Swapping nanobody side chains against a RelE/ParE family toxin

The target was a RelE/ParE family toxin from a type II toxin-antitoxin system of Pseudomonadota. The binding site was largely helical, with nonpolar side chains lying among charged ones.

Target sequence: MKRVFKTKTFDRWARKVVSDLLLCQAASEIEQGLFEADLGGGVCKKRVAVPGRGTSGSTRTLVAKKHRSAIFFLAGREKSQPGSDFSDKEVDATKIIASRLQAADAQKLDELLAAEILKEICNGK

Starting nanobody: QVQLQESGGGLVQAGGSLRLSCAASGSVSRIYMAGWYRQAPGKQREFVAISLGEDTNYAGSVKGRFTISRDNAKNTVYLQMNSLEPEDTAVYYCNVWDENGDYWGQGTQVTVSA

Here is the predicted structure of the unmutated complex.
């Protein structure tokens, strides 16, 4: 399984909304090709269902998935009303960050972890 | 290829302020990932500040005193350094990376006198 990361902004949102366990399950599904849309640039849209919230209680995430050894959770939002989705501007900004992260080597990823601008999950620690 | 030019270093008394600039030129469109590192004599290079899109973070020793920012119209990264202490004395390096490479400036000396 690839290494799984959250950006600082994603983690701040996710702490109140979706557990790391659910994100790790979503990352495994993404590796199997299970996601709602491929947005290009290595970015996919992935729904993460939160138990006990019904069909309207799911979350939507933007995930960078094309790195050879890593998956990055970059953006998240709760479904609050019908028609609420990521804007084109949010997707474009996400793709730019995704392109940079997906080009990082292992040393660069370790630097980003040490700087606490990324947080790693799903590592069994 | 990208070239980085730091400026704004110098001598300052403790309690003073400096603003470092790092101007990027060459094949750079926008700066989304940038950082500042520093190296004092006889020490390893250490992390100071980082920017990843809208996210920022700082080394604990500078948090609350230093601020990283970007001006994408000028392709420039800044480090505002306030309440400087003698322990901040070092060569400061800016770092920019993108899908083509990991780029470093030549460094600018900051010296903080007691």
């Amino acid at each position: 399984m690839k290494r799984v990361f959250k950006t600082k902004t994603f983690d701040r949102w996710a702490r109140k909304v979706v557990s790391d366990l659910l994100l790790c399950q979503a990352a495994s599904e993404i590796e199997q090709g299970l996601f709602e849309a491929d947005l290009g640039g290595g970015v996919c849209k992935k729904r993460v269902a939160v138990p006990g919230r019904g069909t309207s209680g799911s979350t939507r995430t933007l995930v960078a998935k094309k790195h050879r050894s890593a998956i990055f959770f970059l953006a998240g939002r709760e479904k609050s009303q019908p028609g609420s989705d990521f804007s084109d501007k949010e997707v474009d900004a996400t793709k730019i960050i995704a392109s940079r992260l997906q080009a990082a080597d292992a040393q660069k990823l370790d630097e980003l972890l040490a700087a606490e601008i990324l947080k790693e999950i799903c590592n069994g620690k | 290829q990208v070239q980085l030019q730091e400026s704004g270093g110098g001598l300052v008394q403790a309690g003073g302020s400096l603003r470092l600039s790092c101007a990027a030129s060459g094949s750079v469109s926008r700066i989304y990932m940038a950082g500042w590192y520093r190296q004092a004599p006889g020490k390893q290079r250490e992390f100071v500040a980082i920017s990843l899109g809208e996210d920022t973070n700082y080394a604990g020793s500078v948090k609350g005193r230093f601020t990283i920012s970007r001006d994408n119209a000028k392709n420039t990264v800044y480090l505002q350094m306030n309440s400087l202490e003698p322990e901040d004395t070092a060569v400061y390096y800016c770092n920019v990376w993108d899908e083509n490479g990991d780029y470093w400036g030549q460094g600018t000396q900051v010296t903080v006198s007691a």

Numbering runs sequentially along each chain, not by an antibody scheme. Every structure and outcome here was computed, and no affinity was measured. Each mutant was built on the current lead, the best design up to that point, and compared with it. All swaps were in the nanobody.

The first mutant carried p.Thr56Leu in CDR2, where threonine's backbone hydrogen-bonded to target Lys8. It ranked level with the starting design. Leucine kept the bond, as expected for a contact that did not use the side chain.

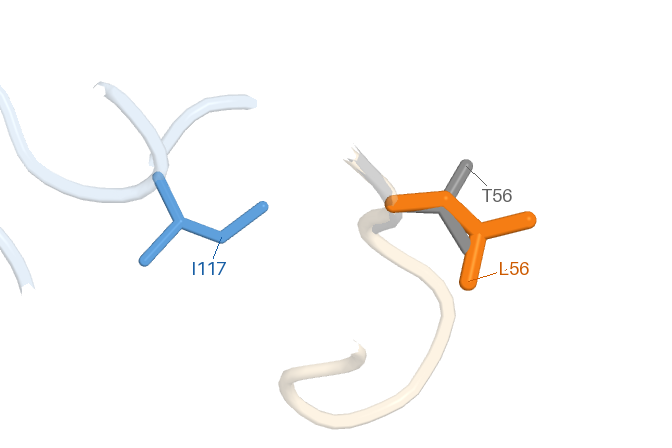
The p.Thr56Leu swap near target Ile117, with the old side chain gray, the new one orange and target residues blue. The close-ups each come from a single predicted structure, whose polar contacts are dashed; the text goes by what most predictions agree on, which may be fewer bonds.

In CDR3, p.Glu99Arg replaced a glutamate that formed a salt bridge with target Arg100. The mutant came out far behind in the prediction. Arginine made only a backbone hydrogen bond to Arg100, and exchanging an attraction for neighboring positive charges probably explained the drop.

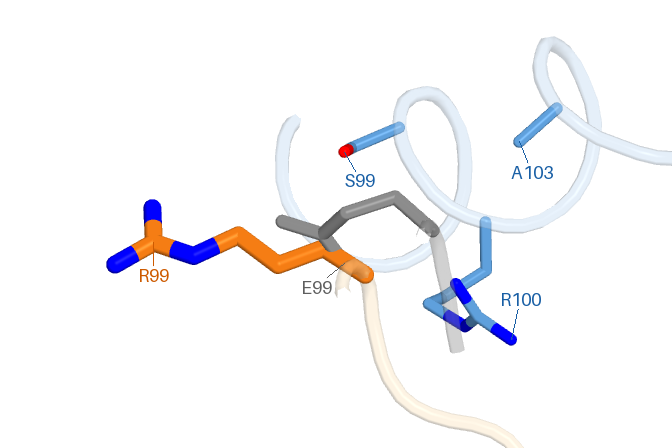
The p.Glu99Arg swap with target Ser99, Arg100 and Ala103.

Next, p.Glu99Ser put a small, neutral residue in place of the same salt-bridging glutamate. This mutant ranked lower. Serine merely grazed target Arg100 and Ala103. Together, the two results suggested that losing the negative charge was costly and reversing it costlier.

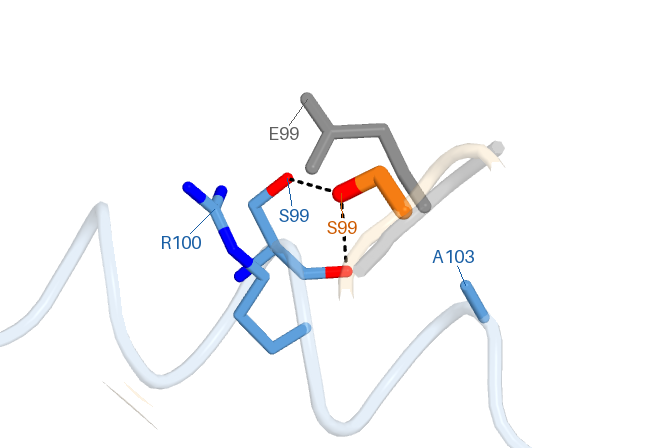
The p.Glu99Ser swap with target Ser99, Arg100 and Ala103.

The CDR1 swap p.Met33Tyr altered a side chain that lay against target Arg100. By the model, the mutant was much less likely to bind. Tyrosine met target Leu112 instead, while nanobody Glu99 lost its salt bridge, Asn57 its bond to target Lys8, and Asp55 its contact with target Ile117. The rigid ring may have been too bulky, disturbing the wider interface.

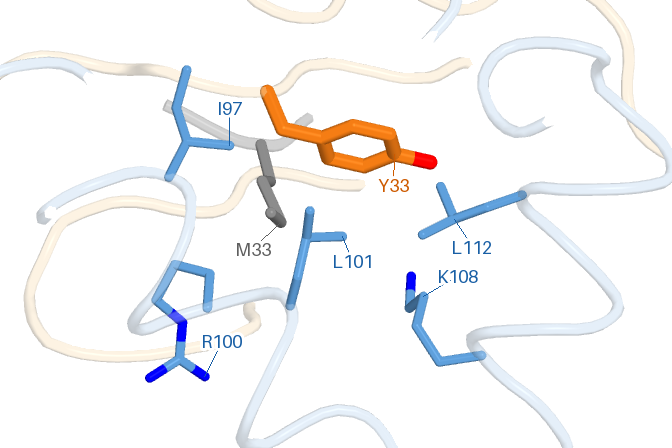
The p.Met33Tyr swap with target Ile97, Arg100, Leu101, Lys108 and Leu112.

One mutant combined p.Ser29Asn in CDR1 with p.Asn57Gly in CDR2. Ser29 had brushed target Arg100, while Asn57 hydrogen-bonded to target Lys8 and the backbone of Ala115. The pair outperformed the starting design in silico and became the current lead. Asn29 had no lasting contact, and Gly57 only skimmed target Ala115 and Ile117. However, framework Tyr37 gained a hydrogen bond to target Glu111, Tyr37 and Phe47 both settled against that glutamate, and nanobody Asp102 no longer sat near its like charge. The nanobody may have seated itself better, though this mutant could not separate the two swaps.

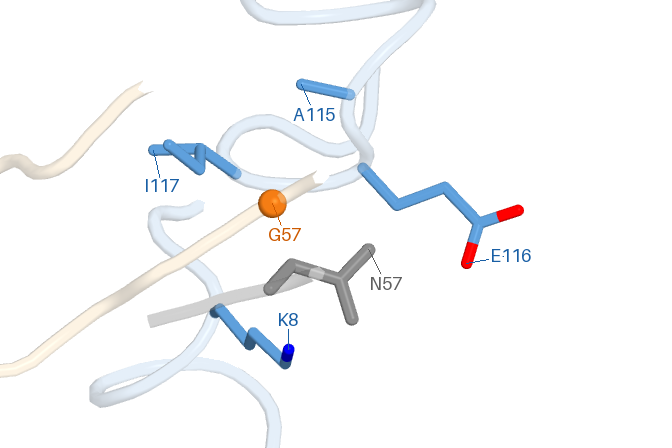
The p.Asn57Gly swap with target Lys8, Ala115, Glu116 and Ile117.

With p.Asp55Glu, a CDR2 side chain grew by one carbon. Aspartate had touched target Lys8, Thr9 and Ile117, hydrogen-bonding to the backbones of the first two and the side chain of Thr9. The mutant underperformed in silico. Glutamate kept the Thr9 side-chain bond and reached a salt bridge with target Arg12, but the backbone bonds vanished, as did the bond from nanobody Thr56 to Lys8. The shorter acid apparently fitted this spot better.

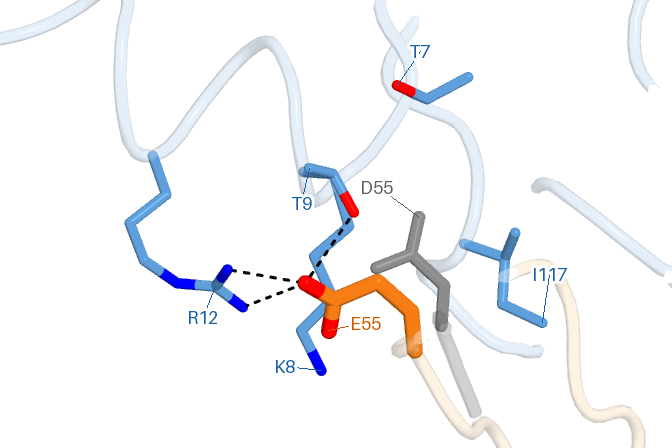
The p.Asp55Glu swap with target Thr7, Lys8, Thr9, Arg12 and Ile117.

Also in CDR2, p.Ile50Leu changed a residue resting against target Glu111, Leu112 and Ile117. It came out ahead in the prediction and was carried forward. Leucine kept the first two contacts and touched Ala115 in place of Ile117. Since the two side chains are isomers, the gain probably reflected shape, with leucine's more distant branch point suiting the helix surface.

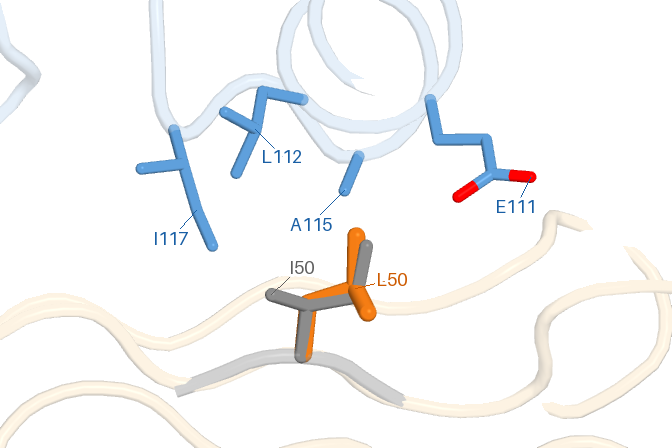
The p.Ile50Leu swap with target Glu111, Leu112, Ala115 and Ile117.

The swap p.Thr56Ile returned to the threonine whose backbone bonded to target Lys8. The ranking was essentially unchanged. Isoleucine preserved that bond, so the threonine hydroxyl seemed dispensable.

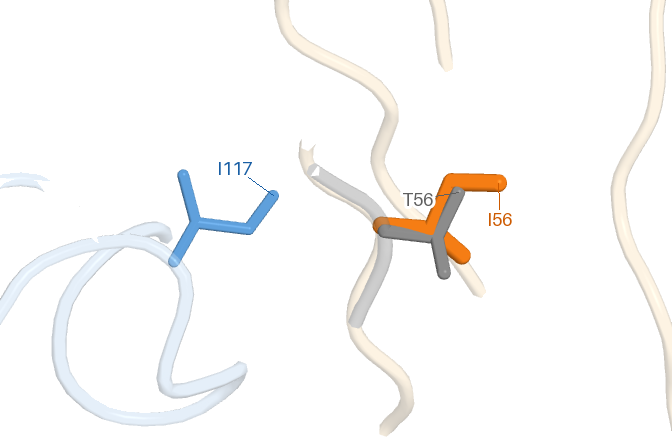
The p.Thr56Ile swap near target Ile117.

Methionine's contact with target Arg100 was tested again by p.Met33Leu. The mutant roughly tied with the current lead. Leucine still lay against Arg100, while nanobody Tyr32 gained contact with target Ile97 and Trp97 lost contact with Arg100. A medium aliphatic side chain seemed acceptable where tyrosine had not been.

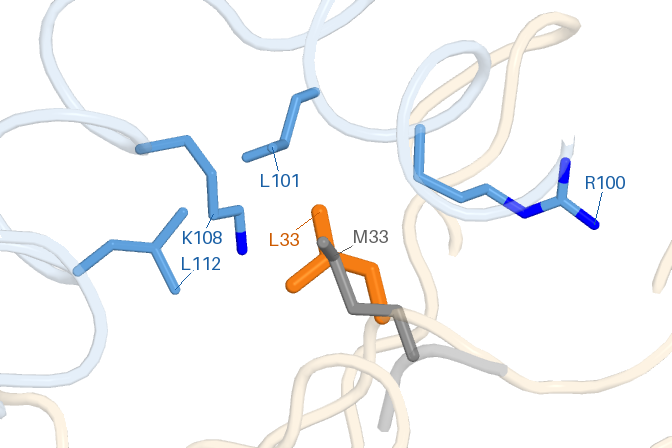
The p.Met33Leu swap with target Arg100, Leu101, Lys108 and Leu112.

In CDR2, p.Ser51Lys replaced a serine that scarcely reached target Ile117. The prediction hardly moved. Lysine was equally peripheral, and its charge apparently found no partner on the target.

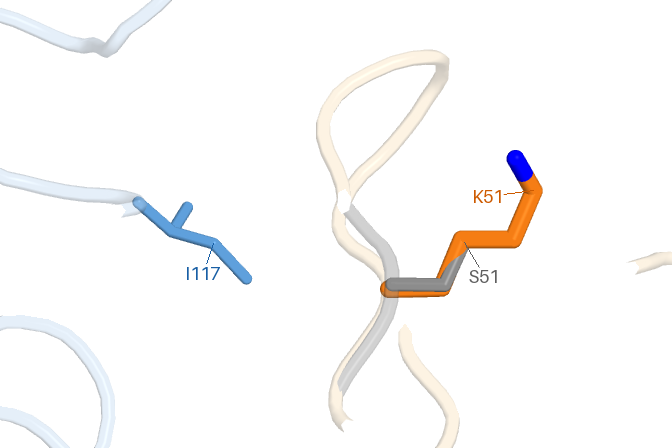
The p.Ser51Lys swap near target Ile117.

Then p.Thr56Ser trimmed a methyl group from the residue bonded through its backbone to target Lys8. This mutant ranked alongside the current lead. The bond survived once more, reinforcing the inference that the main chain did the work here.

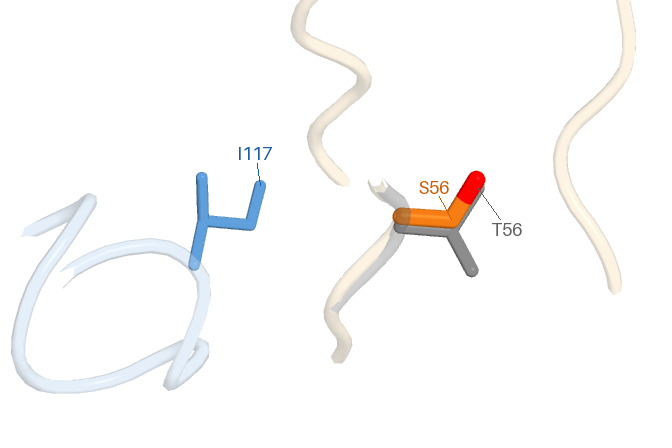
The p.Thr56Ser swap near target Ile117.

The swap p.Gly53Leu added a side chain in CDR2 where glycine had only grazed target Ile97. It was predicted to destabilize the complex. Leucine did lie against Ile97, so the contacts did not explain the loss. The loop may have needed glycine's backbone freedom.

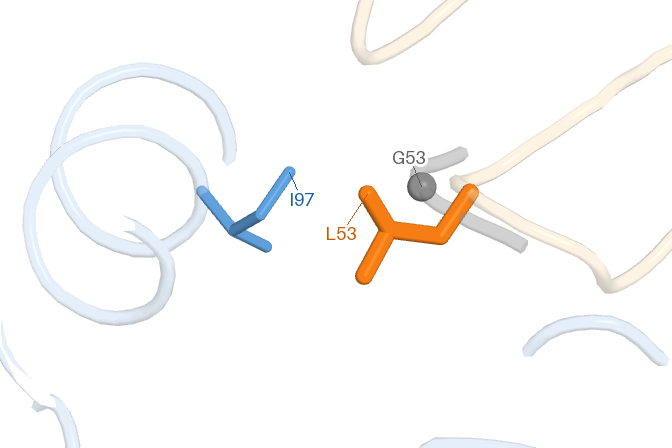
The p.Gly53Leu swap with target Ile97.

Two aromatic residues entered CDR2 together through p.Ser51Tyr and p.Leu52Phe. Ser51 had brushed target Ile117, while Leu52 nestled against Ile97, Leu101 and Ile117. The mutant ranked far lower. Tyr51 found no stable contact, and Phe52 kept leucine's partners and added Leu112. Nanobody Asp55 and Asp102 gained salt bridges to target Arg12 and Arg100, respectively, but Phe47 and Leu50 left target Glu111, and Asp55 left Ile117. Added bulk may have shifted the nanobody, although neither swap could be blamed individually.

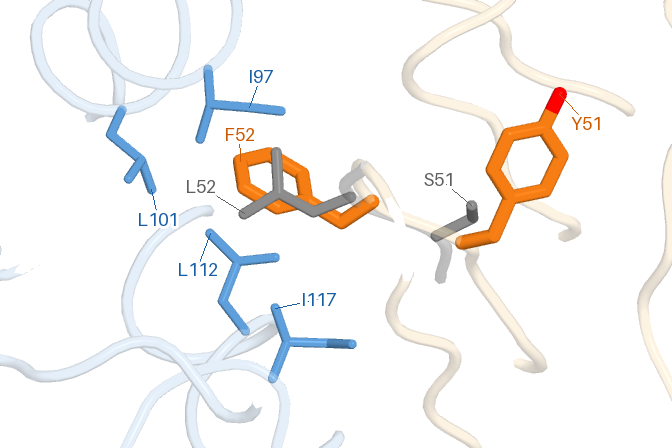
The p.Leu52Phe and p.Ser51Tyr swaps with target Ile97, Leu101, Leu112 and Ile117.

At the end of CDR2, p.Tyr58His changed a residue in slight contact with target Ala114 and Ala115. By the model, binding was about as likely as before. Histidine stayed just as marginal, suggesting that the ring contributed little.

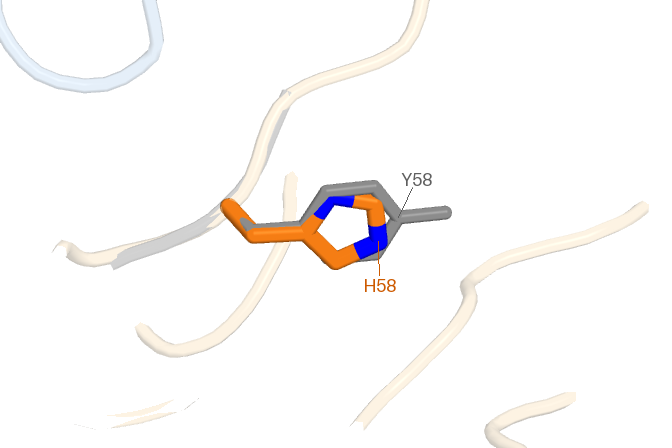
The p.Tyr58His swap, with no target residue close enough to draw.

In CDR1, p.Ala34Gly removed a methyl group from a residue with no persistent target contact. The mutant ranked higher and became the current lead. Glycine made no contact either, but nanobody Ile31 now met target Ala93 and Ile96, and Met33 reached Ile97. Meanwhile, nanobody Tyr32 let go of Ile96, and Asp55 of Ile117. The benefit was probably indirect, with extra room or flexibility letting CDR1 settle onto the nonpolar helix face.

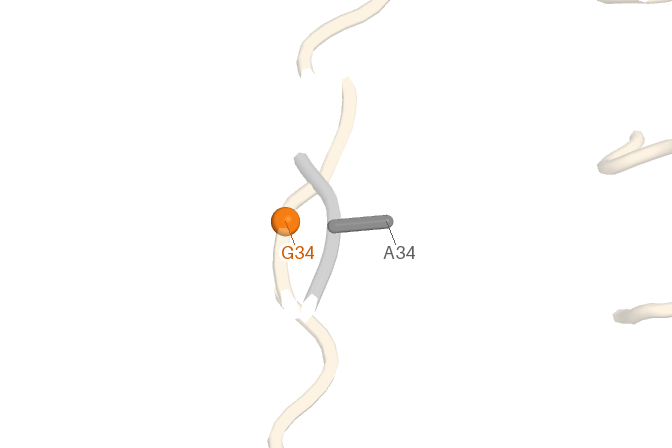
The p.Ala34Gly swap, with no target residue close enough to draw.

Next, p.Tyr58Asn removed the ring that skimmed target Ala114 and Ala115. The mutant came out about even in the prediction. Asparagine skimmed the same pair, and framework Lys63 lost a salt bridge to target Glu116, suggesting that neither ring nor bridge was essential.

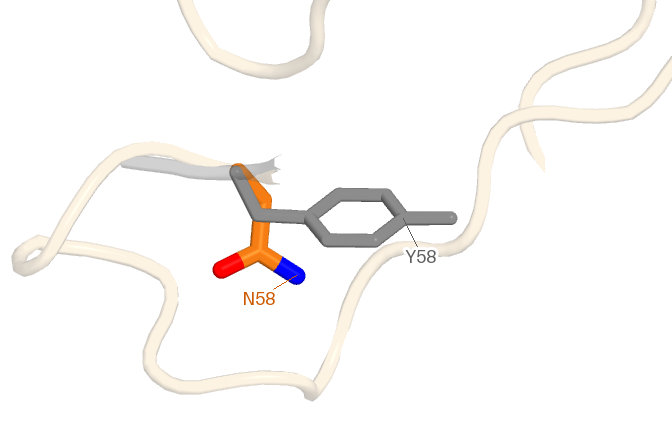
The p.Tyr58Asn swap, with no target residue close enough to draw.

The swap p.Gly57Arg placed a long, charged side chain where glycine had lightly touched target Ala115 and Ile117. It underperformed badly in silico. Arginine contacted target Lys8, Glu116 and Ile117, bonded to the Ala115 backbone and formed a salt bridge with Glu116. Yet its charge sat near that of Lys8, nanobody Tyr37 lost hydrogen bonds to target Lys108 and Glu111, Met33 left target Ile97, and Asp102 again approached Glu111. The local gains apparently came at the expense of the overall fit.

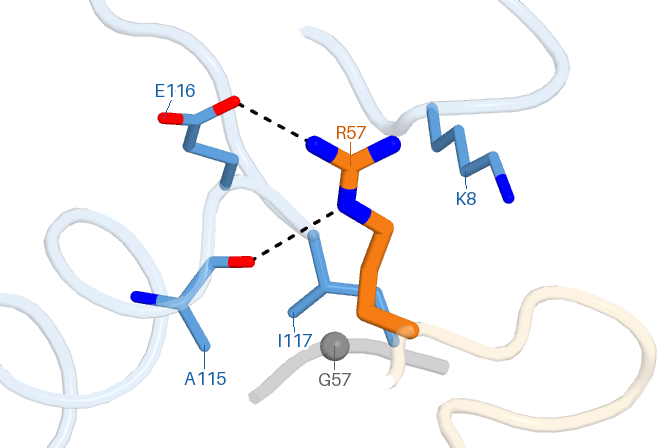
The p.Gly57Arg swap with target Lys8, Ala115, Glu116 and Ile117.

With p.Gly57Asn, the original residue replaced that same lightly touching glycine. The swap was predicted to destabilize the complex substantially. Asparagine regained its bond to the target Ala115 backbone, and nanobody Tyr32 and Leu50 picked up contacts, but Ile31 and Met33 lost their hold on target Ala93, Ile96 and Ile97. Because neutral asparagine also fared poorly, room or backbone freedom seemed more important here than charge. This also suggested that glycine had contributed to the earlier paired improvement.

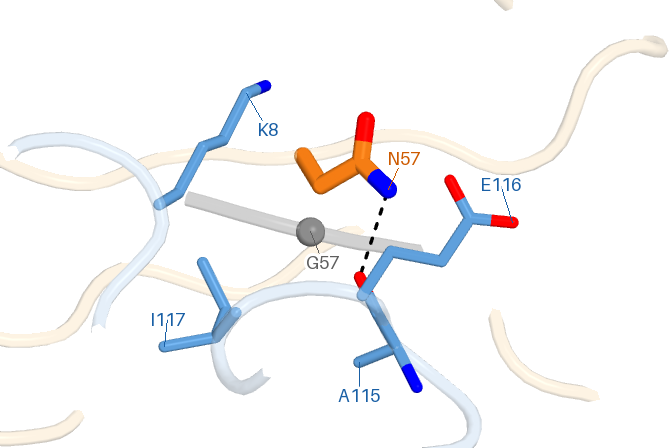
The p.Gly57Asn swap with target Lys8, Ala115, Glu116 and Ile117.

Another mutant paired p.Ile31Val in CDR1 with p.Asn95Met in CDR3. Ile31 had rested against target Ala93 and Ile96, while Asn95 hardly reached Lys108. The pair made little difference to the ranking. Valine kept both contacts and added Ile97, and methionine remained marginal. Nanobody Tyr37 lost its bond to target Lys108, and Leu50 its contact with Leu112. The swaps may have been individually neutral or may have offset each other.

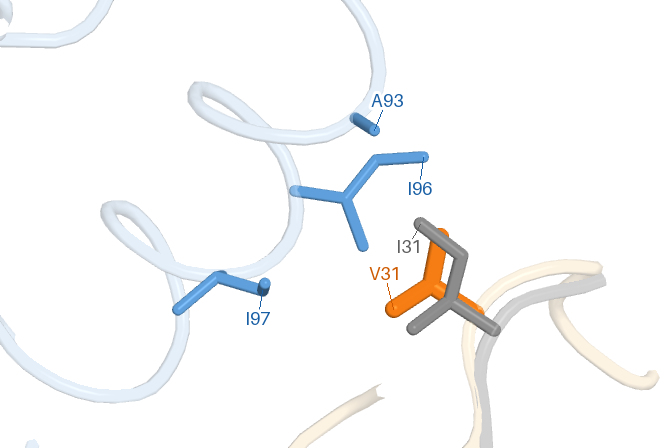
The p.Ile31Val swap with target Ala93, Ile96 and Ile97.

The best design overall carried p.Ser29Asn, p.Ala34Gly, p.Ile50Leu and p.Asn57Gly. It ranked far higher than the starting nanobody, and its interface was predicted with confidence.

Final nanobody: QVQLQESGGGLVQAGGSLRLSCAASGSVNRIYMGGWYRQAPGKQREFVALSLGEDTGYAGSVKGRFTISRDNAKNTVYLQMNSLEPEDTAVYYCNVWDENGDYWGQGTQVTVSA

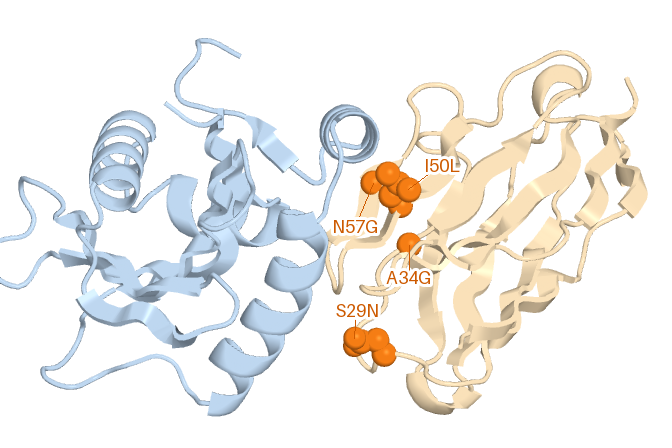
The final complex, with the target pale blue, the nanobody pale orange and the side chains that differ from the start as orange spheres.

Against this target, the predictions favored moderate-sized aliphatic side chains over the nonpolar surface: nanobody Ile31 against target Ala93 and Ile96, methionine or leucine at 33 beside Arg100, Leu50 against Glu111 and Leu112, and Leu52 against Ile97, Leu101 and Ile117. They also favored a short acid at nanobody position 55, bonding to target Thr9, and glutamate at 99, near target Arg100. Nanobody Tyr37, Phe47, Trp97 and Asp102 completed the modelled interface along the target stretch from Arg100 to Ala115, though none was swapped.

Glycine was preferred at nanobody positions 34, 53 and 57, while 56 and 58 tolerated every residue tried. The predictions argued against tyrosine at 33, paired aromatics at 51 and 52, a longer acid at 55, and losing or reversing the charge at 99. Above all, they favored preserving the fit of the whole interface over adding a local contact that disturbed it.